Interviewer: The target is the abasic site processing protein from Ruminococcus, with this sequence: MTDSWYRRRCVIPASWYYEWGYPVYDDDSRSITEHRNTKKVKFAIQTEGSDITYIAGLYRYEEHDGMQVPMFSVLTREAAGTVKDIHDRMPVILDKDNILEWIRPNGDPSAIVEKALSNMVFERAVDYPRFPPETITA

The starting antibody Fv, numbered sequentially along each chain, is: VH: QVQLVQSGAEVKKPGSSVKVSCKASGYTFTDYSIHWVRQAPGQGLEWIGYIDPGDGYIEYNQNFKDKATITADESTNTAYMELSSLRSEDTAFYFCARNSDDSSYWGQGTTVTVSS VL: DIQLTQSPSSLSASVGDRVTMSCKSSQSLLFIFNKKIYLAWYQQKPGKAPKLLIYWVSKLASGVPSRFSGSGSGTDFTLTISSLQPEDIATYYCHQSKIGSTFGGGTKLEIK

Designer: All the structures and binding effects here are computed predictions, not laboratory measurements.

Interviewer: Would you expect VL L30S, K35Y and I99Q to help the binder engage the target?

Designer: No, they should hinder it severely. In the starting design, VL L30 grazes target E123, VL K35 forms a salt bridge with target D51, and VL I99 rests against target R124. The mutant has no credible pose, and any of the swaps could be responsible.

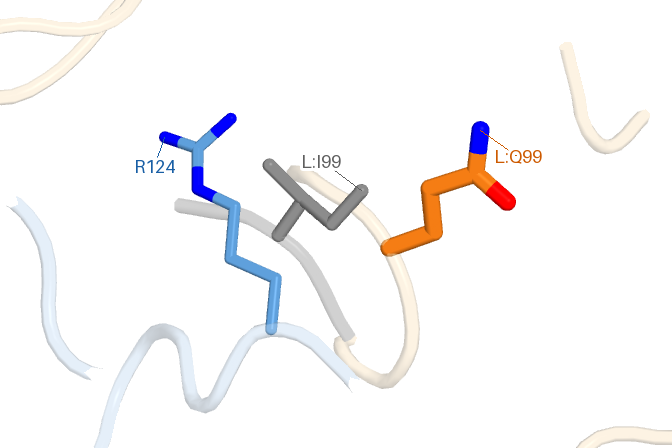
VL I99Q beside target R124, with the old side chain gray, the new one orange and the target's residues blue. Only one of the repeated predictions is pictured each time, with dashes for its possible hydrogen bonds; the description keeps to bonds found in a majority of the models.

Interviewer: Would VH G54Y with VL N34D be worth keeping?

Designer: Not especially; predicted binding barely changes. The tyrosine lies against target R130 and F131, where glycine only brushed R130, and VL D34 meets target W16 just as asparagine did. The extra contact brings no evident benefit, so the starting design stays.

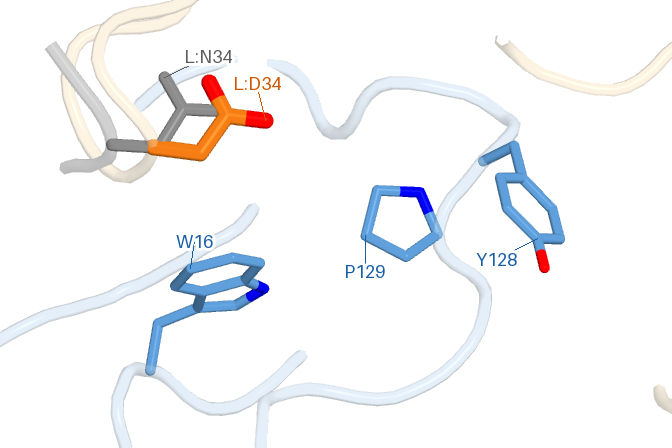
VL N34D with target W16, Y128 and P129.

Interviewer: Does VL F33W loosen the binder's hold?

Designer: Yes, the predicted hold is far weaker. VL F33, in CDR-L1, nestles among target W16, A44, I45, Q46, V121 and F122. With tryptophan there, no reliable pose emerges. I infer that this largely hydrophobic pocket cannot accommodate the larger double ring.

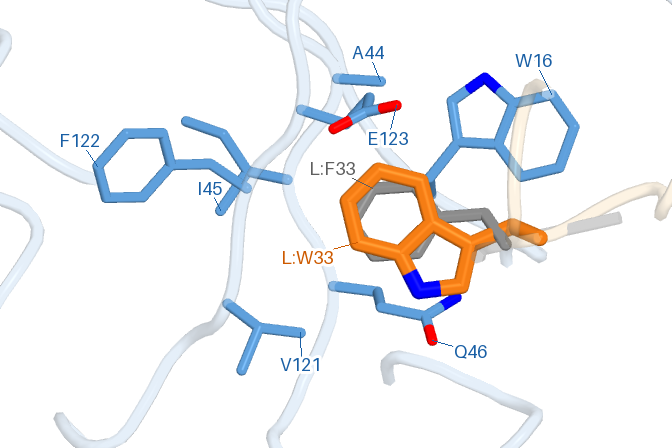
VL F33W among target W16, A44, I45, Q46 and V121 to E123.

Interviewer: Should VL S97I and K98V, in CDR-L3, help engagement?

Designer: No, they should hinder it. Isoleucine makes fuller contact with target V126 than serine did, and VH D101 settles against target P129. But valine gives up lysine's salt bridge to target E123 and only skims R124 to V126. VL I32 also loses its backbone hydrogen bond to target E123. The new packing probably cannot repay those polar losses.

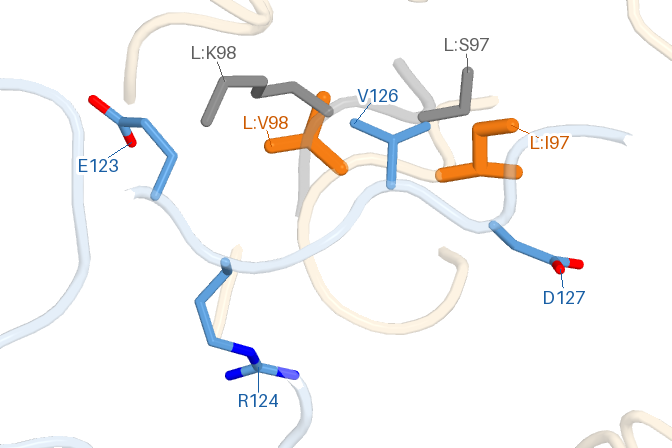
VL K98V and S97I with target E123, R124, V126 and D127.

Interviewer: Is there a case for adopting VH Y57E and D101F?

Designer: Not much; computed binding is about the same. VH 57 trades contact with target V41 for W20 and K42. Phenylalanine at VH 101 leans on target Y128 and P129, which aspartate hardly reached. Either both positions are tolerant or the effects cancel.

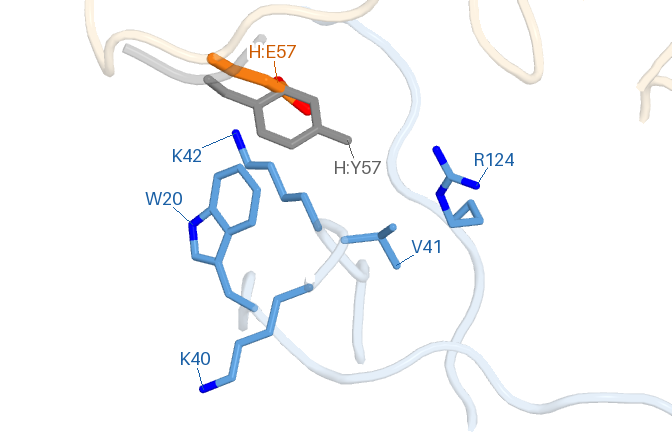
VH Y57E near target W20, K40 to K42 and R124.

Interviewer: Do VL F31I and I32K reduce the hold?

Designer: Yes, drastically in the prediction. VL F31 spreads across target W16, A44, E123 and V126, while VL I32 touches target E123 and bonds to it through the backbone. The mutant finds no trustworthy pose. Isoleucine may be too small to replace the flat ring, though the lysine could also contribute.

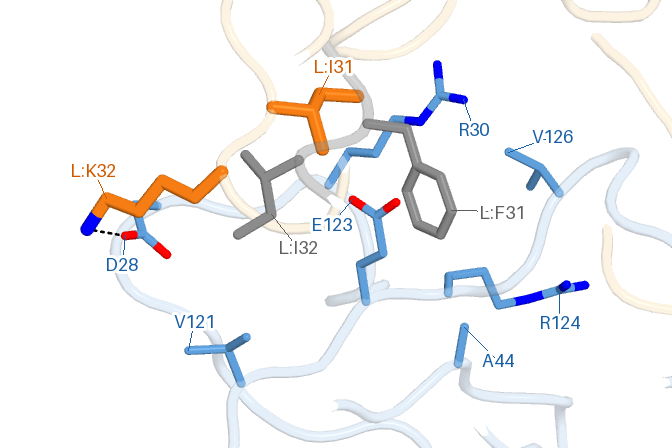
VL F31I and I32K with target residues including A44, V121, E123 and V126.

Interviewer: Would you expect VL L29I and I32L to help?

Designer: No, predicted engagement is essentially unaffected. Neither residue at VL 29 makes lasting contact with the target. Leucine at VL 32 preserves the packing and hydrogen bond with target E123, as suits a bond made by the backbone. VL K98 adds a hydrogen bond to the target's R124 backbone, without apparent gain.

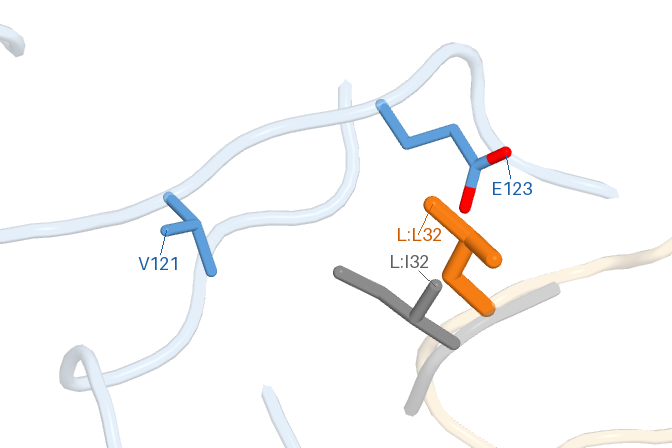
VL I32L beside target V121 and E123.

Interviewer: Would VH Y50S and Y57F, together with VL F33W, be worth keeping?

Designer: No, predicted binding declines sharply. VH Y50 normally lies against target D127, VH Y57 against target V41, and VL F33 in its pocket, but this mutant has no convincing pose. VL F33W alone does the same, so we learn little about the VH swaps. The starting design is still the best design so far.

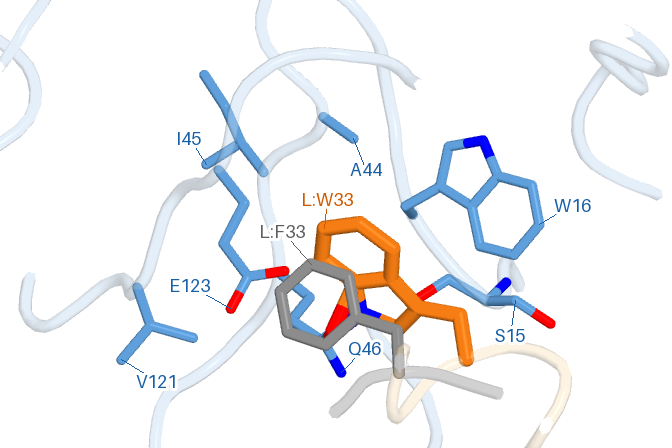
VL F33W with target residues including W16, A44, Q46 and V121.

Interviewer: Do VL F31W, I32R and N34D weaken the hold?

Designer: No, the predicted hold becomes firmer, making this the best design so far. Tryptophan retains phenylalanine's four contacts and adds a hydrogen bond to the target's R124 backbone, plausibly through its ring NH. Arginine keeps the backbone bond and packing with target E123 while extending to V121. VL D34 now only grazes target W16. Broad aromatic cover plus a hydrogen bond is an appealing explanation, but the swaps share the credit.

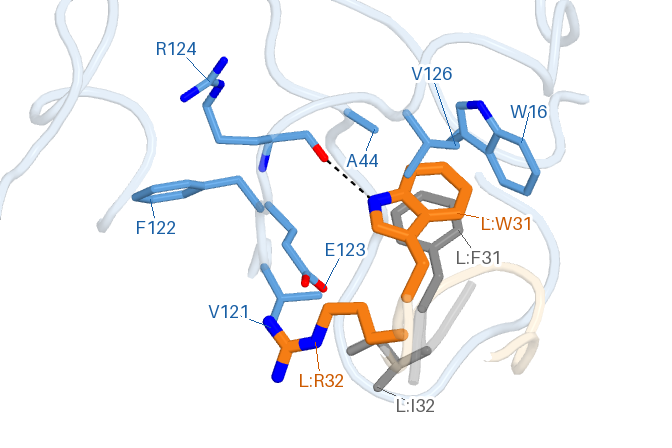
VL F31W and I32R against target W16, A44, V121 to R124 and V126.

Interviewer: Building on that design, should VH D101P help engagement?

Designer: No, it looks unaffected in the prediction. Aspartate here rests on target Y128, and proline rests on P129 instead. This CDR-H3 position seems to exchange one loop contact for another at little cost, and the aspartate stays.

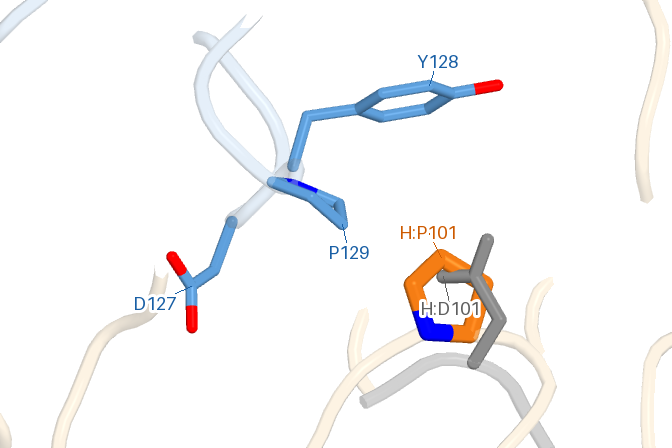
VH D101P beside target D127, Y128 and P129.

Interviewer: Would VH Y32K and D101N with VL K98P be worth adopting?

Designer: No, modelled binding falls steeply. In the best design so far, VH Y32 has no persistent target contact, VH D101 touches target Y128, and VL K98 pairs with target E123. The mutant yields no dependable pose. Proline removes that charge and may distort CDR-L3, but the swaps cannot be separated.

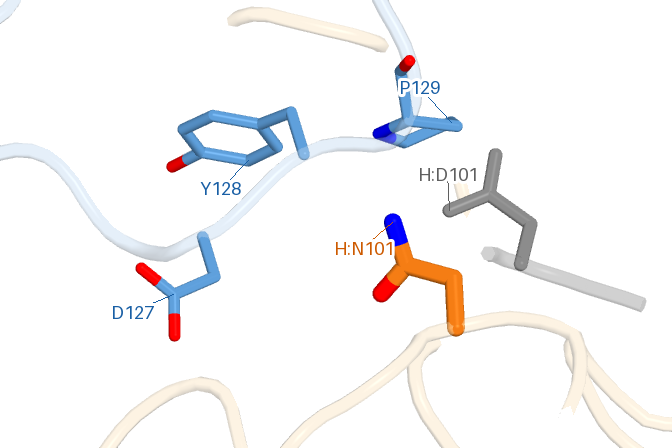
VH D101N near target D127, Y128 and P129.

Interviewer: Does VL K98W on its own reduce the hold?

Designer: Yes, the predicted hold is weaker. Tryptophan lies against target V126 and forfeits the salt bridge to E123. VH D101, VL W31 and VL D34 gain contact with target P129, A125 and W16 respectively, and VH D52 no longer sits near the like charge of target D127, yet none of this compensates. Every mutant lacking this lysine fares worse, suggesting that its charge matters.

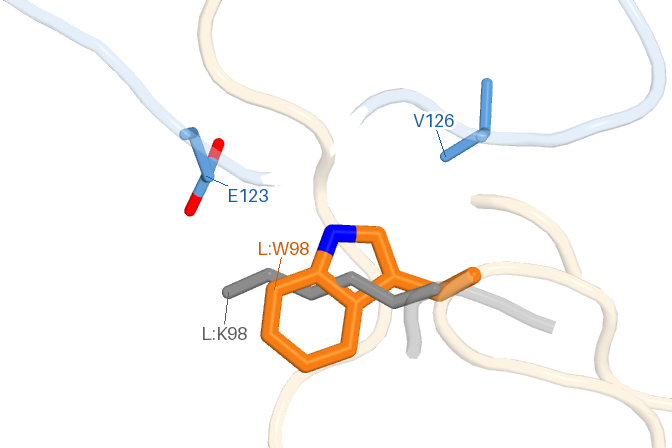
VL K98W with target E123 and V126.

Interviewer: Would you expect VL F33L to help?

Designer: Yes, it should, and it becomes the best design so far. Leucine occupies the same pocket, exchanges contact with target F122 for E123, and adds a hydrogen bond from its backbone to target Q46. Nearby, VL R32 bonds to the target's F122 backbone, VL D34 meets target W16, and VL K35 regains its salt bridge to target D51, though VH D55 loses touch with target W20. Given tryptophan's result, I infer that a smaller hydrophobic side chain lets the loop seat better.

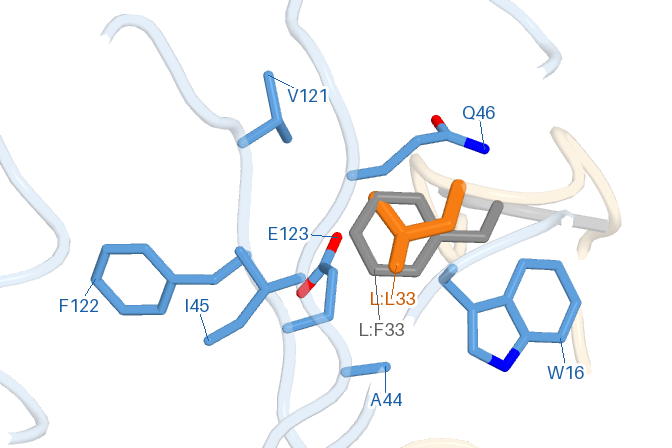
VL F33L among target W16, A44, I45, Q46 and V121 to E123.

Interviewer: If VL Y38W and I99L are added, are they worth keeping?

Designer: Yes, predicted binding improves, and both are carried forward. Tryptophan spans target V126 and Y128, where tyrosine covered only V126. Leucine settles against target R124, which isoleucine by now scarcely touches, and VH D52 gains a salt bridge to target K42. Fuller nonpolar contact probably helps, though neither swap is isolated.

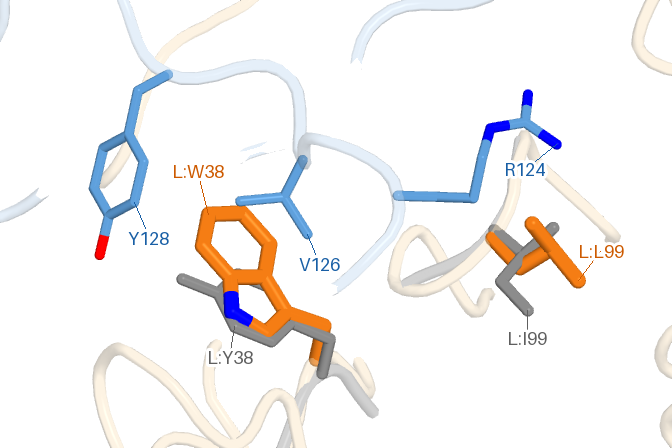
VL Y38W and I99L with target R124, V126 and Y128.

Interviewer: Which design comes out best overall?

Designer: That one, carrying VL F31W, I32R, F33L, N34D, Y38W and I99L. It is predicted to bind far better than the start, with a confidently modelled interface. Its sequence is: VH: QVQLVQSGAEVKKPGSSVKVSCKASGYTFTDYSIHWVRQAPGQGLEWIGYIDPGDGYIEYNQNFKDKATITADESTNTAYMELSSLRSEDTAFYFCARNSDDSSYWGQGTTVTVSS VL: DIQLTQSPSSLSASVGDRVTMSCKSSQSLLWRLDKKIWLAWYQQKPGKAPKLLIYWVSKLASGVPSRFSGSGSGTDFTLTISSLQPEDIATYYCHQSKLGSTFGGGTKLEIK

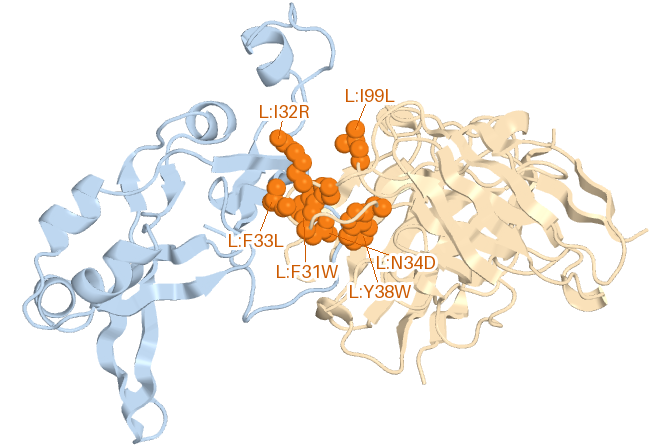
The whole final complex, with the target pale blue, the binder pale orange and side chains that differ from the start as orange spheres.

Interviewer: What does this target want from a binder?

Designer: The predictions favor a broad aromatic at VL 31, across target W16, A44 and V126, and a compact hydrophobic residue at VL 33, in the pocket by target I45 and V121. They favor lysine at VL 98 facing target E123, which VL R32 also pairs with in the final design. Tryptophan at VL 38 and leucine at VL 99, as a pair, suit target V126, Y128 and R124.

The modelled VH contribution is largely polar, and these residues are never varied: S33, H35 and N99 hydrogen bond to target D127, D52 and D55 pair with target K42 and R130, and E59 with target R124.

The predictions argue against tryptophan at VL 33 and against trading the charge at VL 98 for packing. Less certainly, they discourage shrinking VL 31. Extra bulk at VH 54 or 101 shows no predicted benefit in the combinations tried.